# Design review: a minibinder for a fungal phosphotyrosine phosphatase

The target is a phosphotyrosine phosphatase from Basidiomycota.

Target sequence: MTLSVLVVCLGNICRSPMGEAVLKHVAEQRGIEIHVDSAGTAAYHAGEDPDDRTIATCKKHKVPIKHKARKVKEEDYTTFTHILASDKSNLSNLQYMKPDISTAEIRMWGSYLDGKPIGDPYYGGQDGFEEVYEQCVRYSNAFLDAVTKTDSE

Starting binder sequence: GREESEEEERRRLEEYARYEAYHLARAILRRGHEPTEDDLRAVGLDPERFRELVEEALRRLKAAQQ

Predicted complex (target, then binder):
């Protein structure tokens, strides 16, 4: 199975670039082949690097991160097998923007485990970014468990 | 203390929206970014209310530059 996953938040500078980096890393550690990218529901950060706190958190955990912010585009809905929203507002906006032709499975990422959103860490300071990192690790494993647990088992 | 959780969520959304409005206002002011419908819907607040917050942030940013 070829997995192609788009991780989505609002600005594509805090949560979703971290999620992209973590999912790539977890999948690599598990020997799972995957293509991962990230994008935002808004355009006003387009072209920016991830937030410095996101970069610092990933570096602390020795997880590579490199990304330029971009907005979700129409072709993402057919290019990716899965589009993973960080929170309910992101999910709502993804459904609103969805083109007539769409093949991606679109879900809140937390729906693979506890159903909770990944909150924007802006107010949490550095601790908030560490919490997002830990959620991304748990949700990456839950997602990979779900999509690699085939009915043929 | 148990508090009004819905009122707390509304307050947190307003605070979050003010920060996002600041970022959008900076994009408008610094790069001439044209706000889109998607930008105004992204935060999950009423788009007209969010537009008001963006305009307020623009006024504050312009005042701080002087």
């Amino acid at each position: 199975m070829t997995l192609s996953v788009l991780v989505v938040c609002l600005g594509n500078i805090c949560r979703s670039p971290m999620g992209e980096a973590v999912l790539k890393h977890v999948a690599e550690q598990r020997g799972i082949e995957i293509h991962v990218d990230s994008a935002g529901t808004a355009a006003y950060h387009a072209g920016e690097d991830p937030d410095d706190r996101t970069i610092a958190t990933c570096k602390k955990h020795k997880v590579p991160i490199k990304h330029k912010a971009r907005k979700v585009k129409e072709e993402d809905y057919t290019t990716f097998t899965h589009i993973l929203a960080s929170d309910k507002s992101n999910l709502s906006n993804l459904q609103y923007m969805k083109p007539d032709i769409s093949t991606a499975e679109i879900r809140m990422w937390g729906s693979y485990l506890d159903g909770k959103p990944i909150g924007d860490p802006y107010y949490g300071g550095q601790d908030g970014f560490e919490e997002v990192y830990e959620q991304c690790v748990r949700y990456s494993n839950a997602f990979l468990d779900a999509v690699t647990k085939t009915d043929s088992e | 203390g148990r508090e009004e959780s819905e009122e707390e969520e509304r307050r947190r959304l307003e605070e979050y929206a003010r920060y996002e409005a600041y970022h959008l206002a900076r994009a408008i002011l610094r790069r001439g970014h044209e706000p889109t419908e998607d930008d105004l819907r992204a935060v999950g607040l009423d788009p007209e209310r969010f537009r008001e917050l963006v305009e307020e942030a623009l006024r504050r940013l312009k005042a701080a530059q002087q």

All structures and binding outcomes here are computed predictions, not laboratory measurements.

## Step 1: H23D

Binder His23, in helix 1, rests against the target's loop residues Tyr44 and His45. My read on H23D is a probable loss in predicted affinity, so the starting design remains the parent. Asp23 hydrogen-bonds to His45 but gives up the ring's packing, which may be worth more. Binder Glu37 also loses its hydrogen bond to target Tyr96.

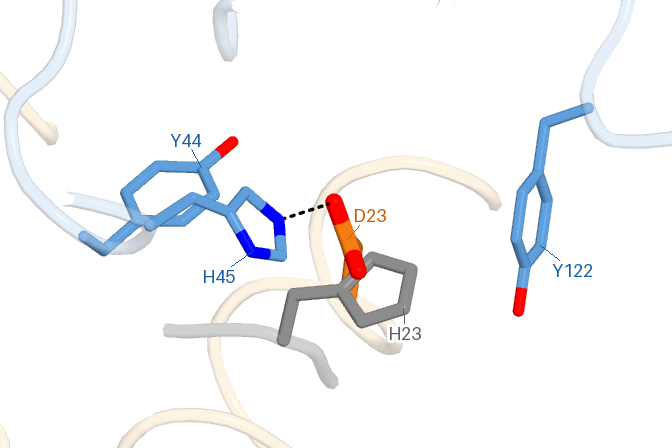
H23D near target Tyr44, His45 and Tyr122, with the old side chain gray, the new one orange and target residues blue. These views use one predicted model apiece and draw its polar contacts as dashes; the text follows the consensus of the predictions, so the two can differ.

## Step 2: A27I

Binder Ala27, further along helix 1, only grazes target Tyr44. The predicted verdict on A27I is strongly detrimental, and it is dropped. The variant has no reliable binding pose, so this parent may be unable to accommodate the larger, branched side chain.

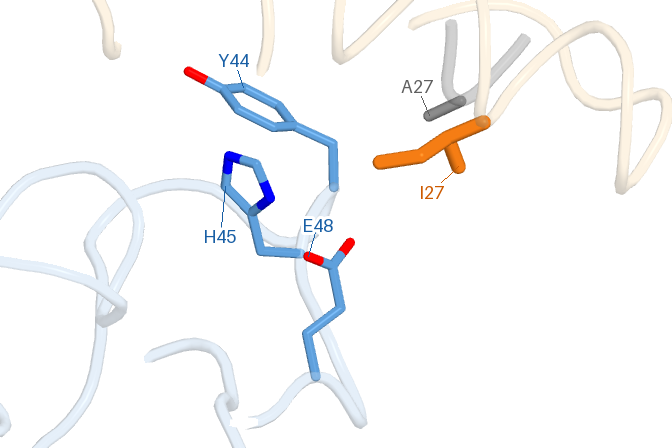
A27I with target Tyr44, His45 and Glu48.

## Step 3: E20I/A42T

Binder Glu20, in helix 1, contacts target Leu10 and hydrogen-bonds to Tyr44, close to the like charge of Asp120. Binder Ala42, in helix 2, sits against target Leu10 and Ala42, with backbone hydrogen bonds to Ser89 and Asn93. For E20I/A42T, predicted affinity falls sharply, and the parent stands. No dependable pose emerges. Removing a hydrogen-bonding group or crowding the alanine's site could each be responsible.

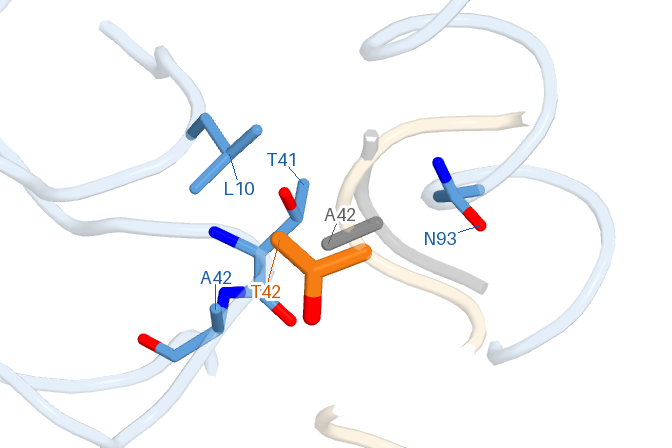
A42T laid onto the parent's pose, with target Leu10, Thr41, Ala42 and Asn93.

## Step 4: Y19L/H23D

In helix 1, binder Tyr19 lies against target Tyr122, and His23 against Tyr44 and His45. I read Y19L/H23D as a likely gain in predicted affinity, and it becomes the parent.

Leu19 packs against target Tyr123 instead, while Asp23 touches Tyr44. In helix 2, binder Arg41 gains a backbone hydrogen bond to target Asn93, and binder Ala42 meets Thr41 but loses its bond to Ser89. Since H23D alone fares worse, leucine makes the difference when Asp23 is present, perhaps by letting the helix settle against the tyrosines. Y19L is not tested alone.

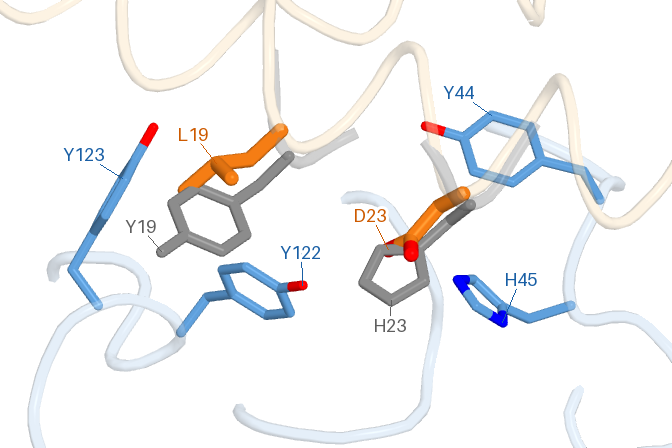
Y19L/H23D with target Tyr44, His45, Tyr122 and Tyr123.

## Step 5: L24M

Binder Leu24, in helix 1, packs against target Tyr44. The computed verdict on L24M is highly detrimental, and leucine stays. Met24 still reaches Tyr44, but binder Asp23 and Arg31 lose hold of that residue, and Tyr16 leaves target Leu10. A new salt bridge from binder Arg30 to target Glu48 and the restored backbone bond to Ser89 do not compensate. The longer side chain may shift how the helix sits.

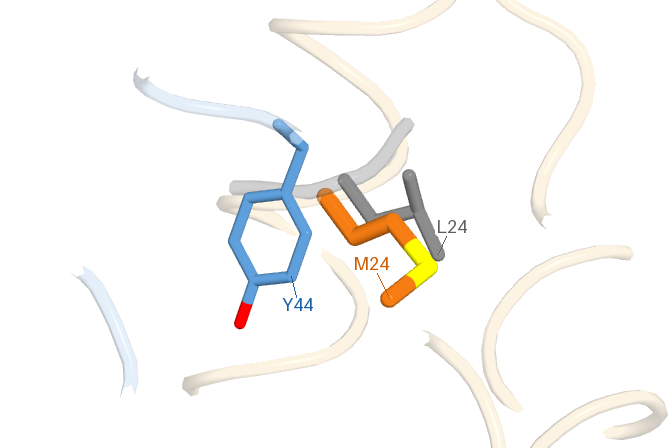
L24M with target Tyr44.

## Step 6: L24F

This substitution puts an aromatic ring where binder Leu24 meets target Tyr44. For L24F, expected affinity drops far below the parent's, so it is discarded. The model finds no convincing pose. Both replacements are hydrophobic, which suggests that the site depends on leucine's particular shape.

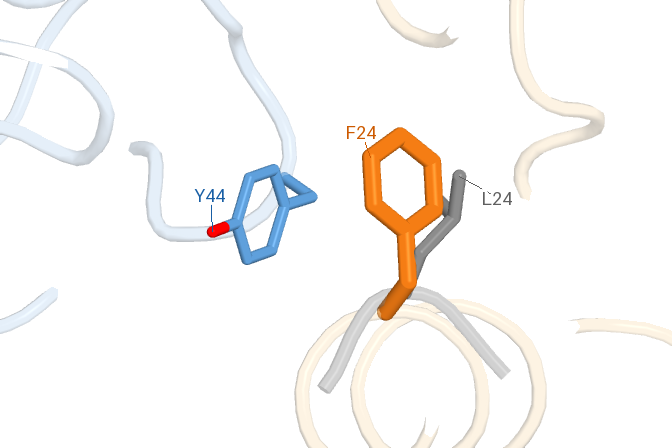
L24F with target Tyr44.

## Step 7: Y16G/G44P

Binder Tyr16, in helix 1, contacts target Leu10, Asp120 and Tyr123 and hydrogen-bonds to Asp120. Binder Gly44, in a loop, just brushes target Ser89. My reading of Y16G/G44P is a large probable loss in modelled affinity, and neither substitution is kept. The complex has no reliable pose. Glycine removes a well-connected ring and tends to loosen a helix, while proline restricts the loop backbone, so either could be the cause.

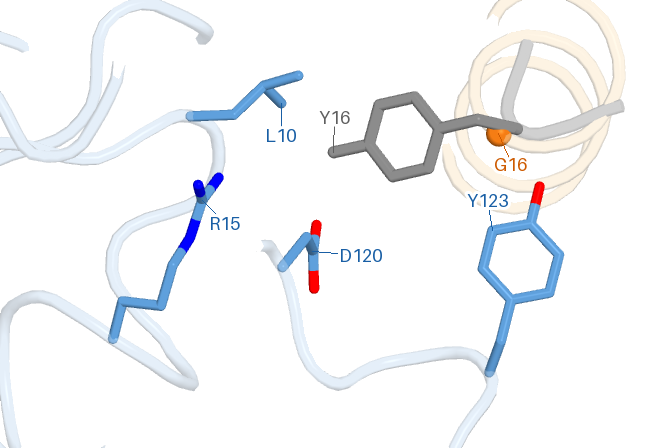
Y16G laid onto the parent's pose, with target Leu10, Arg15, Asp120 and Tyr123.

## Step 8: H33Y

Binder His33, in the loop between the helices, leans on target Ala43 and Tyr44. The prediction judges H33Y beneficial, and it joins the parent. Tyr33 touches the same residues, so no new partner explains the gain. Its larger, more hydrophobic ring may simply cover them better.

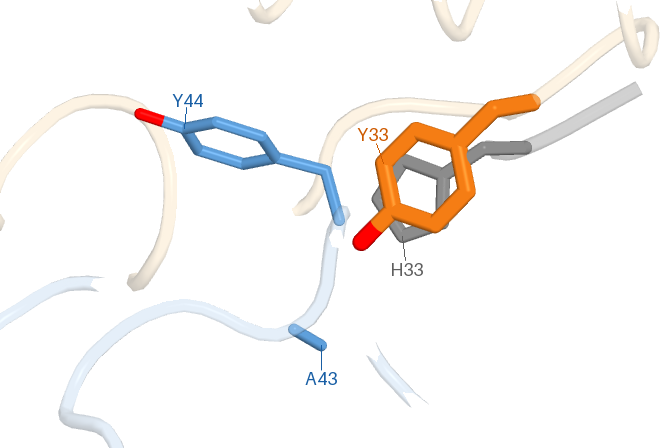
H33Y with target Ala43 and Tyr44.

## Step 9: A27R

Binder Ala27 still makes only glancing contact with target Tyr44. For A27R, predicted affinity falls steeply, leaving the parent unchanged. No trustworthy pose results. Although target Glu48 is nearby, a long, charged side chain may be hard to fit beside the tyrosine ring.

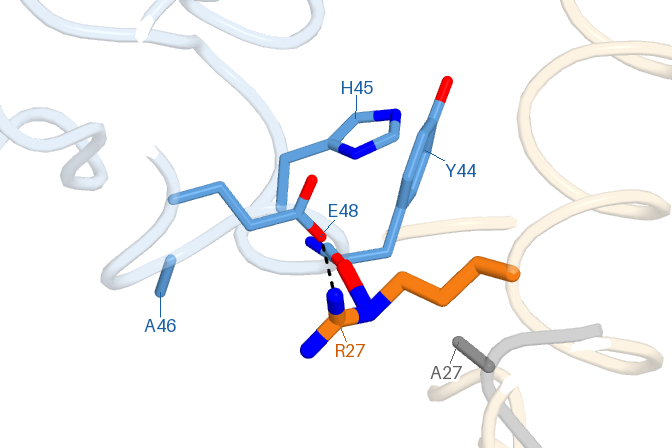
A27R with target Tyr44, His45, Ala46 and Glu48.

## Step 10: L19V

Binder Leu19 packs against target Tyr123 and makes a backbone hydrogen bond with it. I read L19V as probably weakening predicted binding, so leucine is retained. Val19 touches both Tyr122 and Tyr123, and binder Asp23 gains contact with His45. However, the backbone bond disappears, as do binder Glu20's hydrogen bonds and packing with Tyr123. Valine branches next to the backbone and may displace that ring.

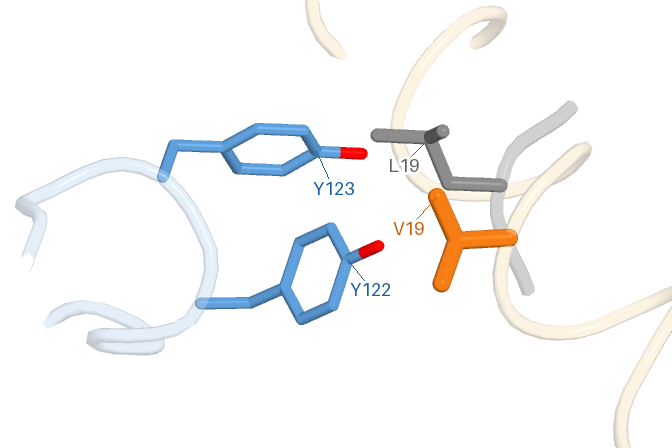
L19V with target Tyr122 and Tyr123.

## Step 11: A27I

Isoleucine again replaces binder Ala27 at the edge of target Tyr44, now in a parent carrying Y19L/H23D/H33Y. The computed verdict is beneficial, and A27I is carried forward.

Ile27 packs against Tyr44, and binder Glu20 does too. Some contacts lapse: binder Glu20's packing with target Tyr123, Asp23's with Tyr44, and Tyr33's with Ala43. Hydrophobic cover for Tyr44 plausibly supplies the gain. The contrast with step 2 shows a dependence on the intervening substitutions, though not on which one.

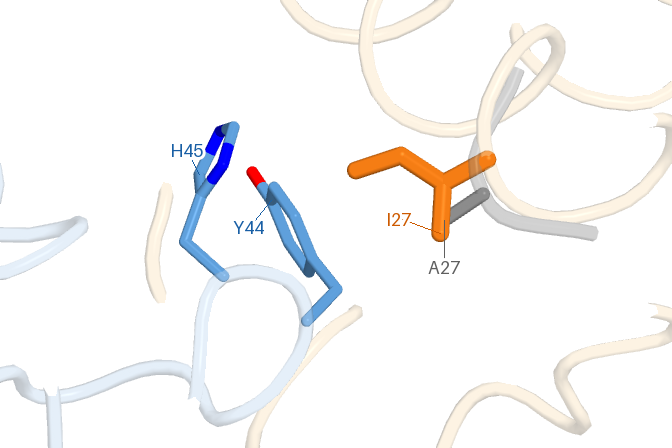
A27I with target Tyr44 and His45.

## Step 12: E15A

Binder Glu15, in helix 1, touches target Tyr123 in the starting design but has no stable partner in this parent. For E15A, predicted affinity stays level, and it is not adopted. Ala15 makes no lasting contact either, so the side chain appears dispensable here.

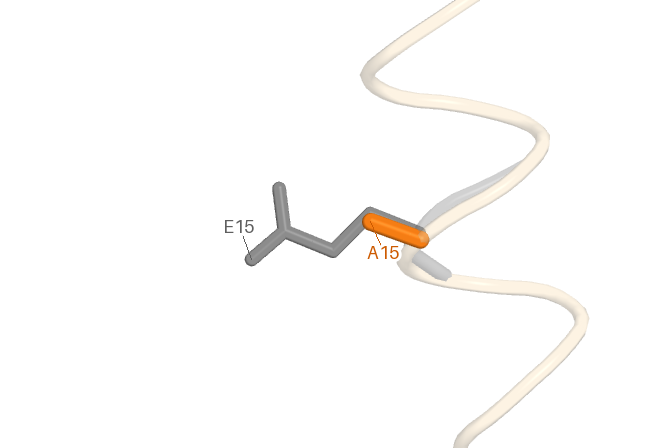
E15A, with no target residue close enough to draw.

## Step 13: A17G

Binder Ala17, in helix 1, has no consistent contact with the target. My read on A17G is probably no real difference in predicted binding, and the parent stays. Gly17 is also out of contact, while binder Val43 loses its packing against target Leu10. The helix seems to tolerate this glycine.

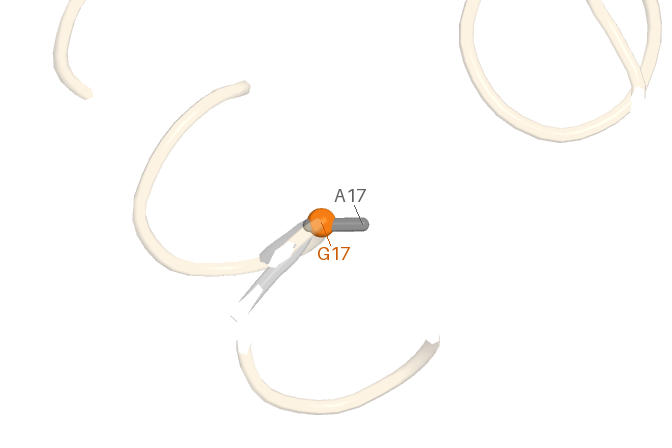
A17G, with no target residue within drawing range.

## Step 14: R31K

Binder Arg31, in helix 1, hydrogen-bonds to the backbone of target Tyr44. The model finds R31K inconsequential for binding, so arginine remains. Lys31 loses that bond and only skims target Glu48, while binder Ile27 picks up His45. The bond may be worth little, or the new packing may offset its loss.

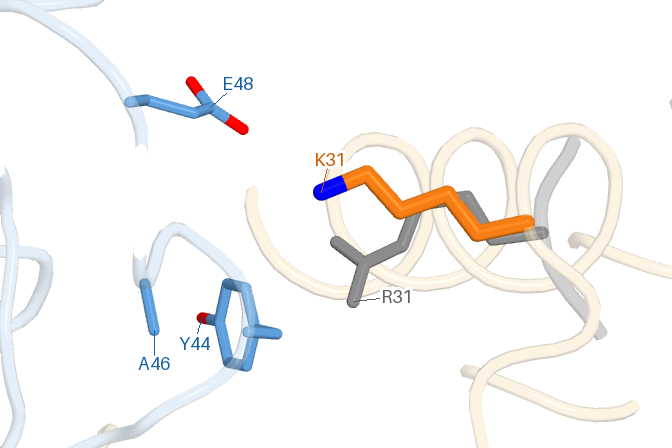
R31K with target Tyr44, Ala46 and Glu48.

## Step 15: E6P

Binder Glu6, early in helix 1, does not engage the target. For E6P, expected affinity matches the parent's, and the substitution is left out. Pro6 has no steady contact either. Proline usually disrupts helices, but is probably tolerated this near the start of one.

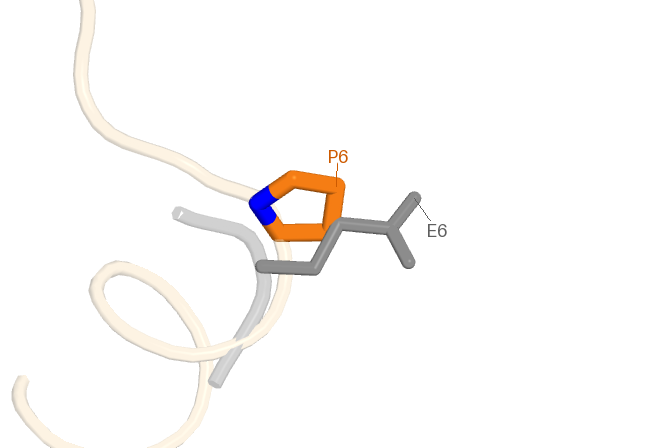
E6P, with no target residue near enough to show.

## Step 16: E15A/R30E

Binder Glu15 and Arg30, both in helix 1, lack persistent target contacts. I read E15A/R30E as making little difference to predicted affinity, and the parent is kept. Neither new residue engages the target. Binder Arg31 trades its bond to target Tyr44's backbone for a salt bridge with Glu48, apparently an even exchange.

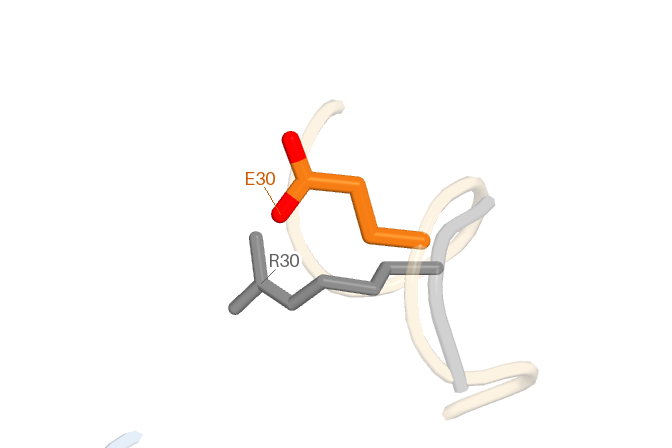
R30E, with no target residue close enough to draw.

## Step 17: E20L

Binder Glu20 packs against target Leu10 and Tyr44 and hydrogen-bonds to Tyr44 and Tyr123, the latter also through its backbone. It remains near the negative charge of target Asp120. The predicted verdict on E20L is detrimental, so glutamate stays.

Leu20 engages only Tyr123, through packing and the backbone bond. Binder Asp23 swaps its hydrogen bonds to target His45 and Tyr122 for contact with Tyr123, and binder Arg41 loses its bond to Asn93. Glutamate's polar network seems to outweigh any repulsion from Asp120.

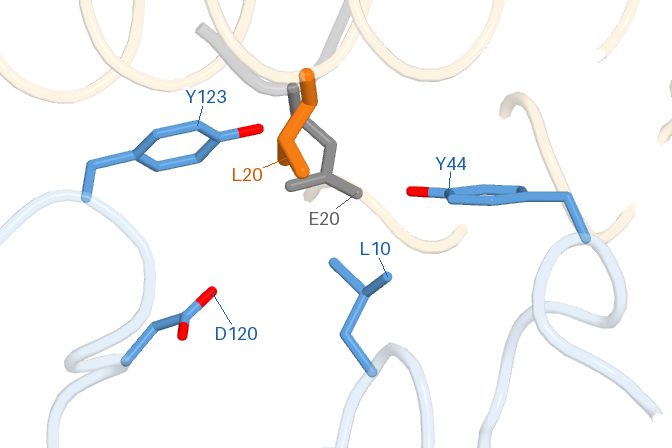
E20L with target Leu10, Tyr44, Asp120 and Tyr123.

## Step 18: Y33V/A42K

Binder Tyr33 rests on target Tyr44. Binder Ala42 nestles against target Leu10, Thr41 and Ala42, with a backbone hydrogen bond to Asn93. For Y33V/A42K, predicted affinity falls heavily, and the pair is rejected. There is no credible pose. Valine removes an aromatic contact and lysine brings bulk and charge into a snug site, but their effects cannot be separated.

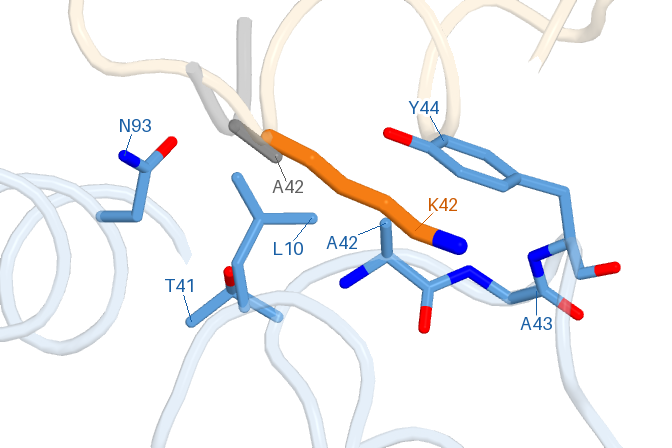
A42K laid onto the parent's pose, with target Leu10, Thr41, Ala42, Ala43, Tyr44 and Asn93.

## What the target wants from a binder

The best design comes from step 11 and carries Y19L/H23D/A27I/H33Y. It is predicted to bind far better than the start, with a confidently modelled interface.

Final binder sequence: GREESEEEERRRLEEYARLEAYDLARIILRRGYEPTEDDLRAVGLDPERFRELVEEALRRLKAAQQ

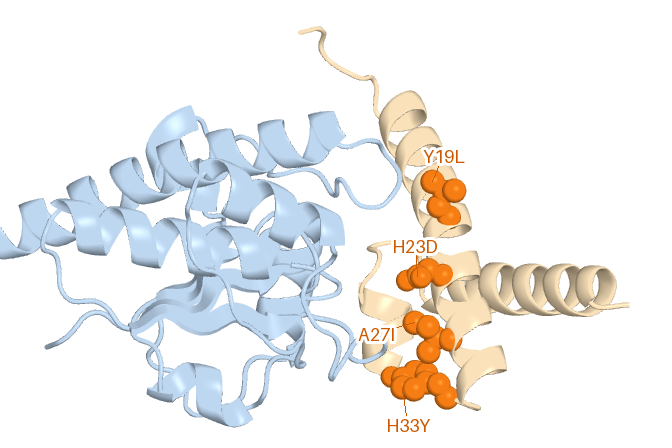
The final complex, with the target pale blue, the binder pale orange and side chains that differ from the start as orange spheres.

The predictions favor well-fitted hydrophobic cover for target Tyr44: leucine at binder position 24, isoleucine at 27 and tyrosine at 33. Around target Tyr122 and Tyr123, they favor leucine at binder 19 and hydrogen-bonding acids at 20 and 23, which also reach Tyr44 and His45 respectively. Asp23 and Ile27 each fare worse when added alone to the starting design, so they should travel with the other substitutions.

Binder Tyr16 supplies a ring and hydrogen bond at target Leu10, Asp120 and Tyr123, and binder Ala42 fits a small site beside Leu10. Both look worth preserving, although they are only changed in paired substitutions. The remaining contacts go untested: binder Asp38 pairs with target Lys71, Asp39 bonds to Ala43's backbone, Arg41 engages Asn93 and Tyr96, and Val43 touches Leu10.

The predictions disfavor valine at binder 19, leucine at 20, methionine or phenylalanine at 24, and arginine at 27, and they suggest caution about enlarging 42. The substitutions tried at binder positions 6, 15, 17, 30 and 31 leave predicted binding about the same.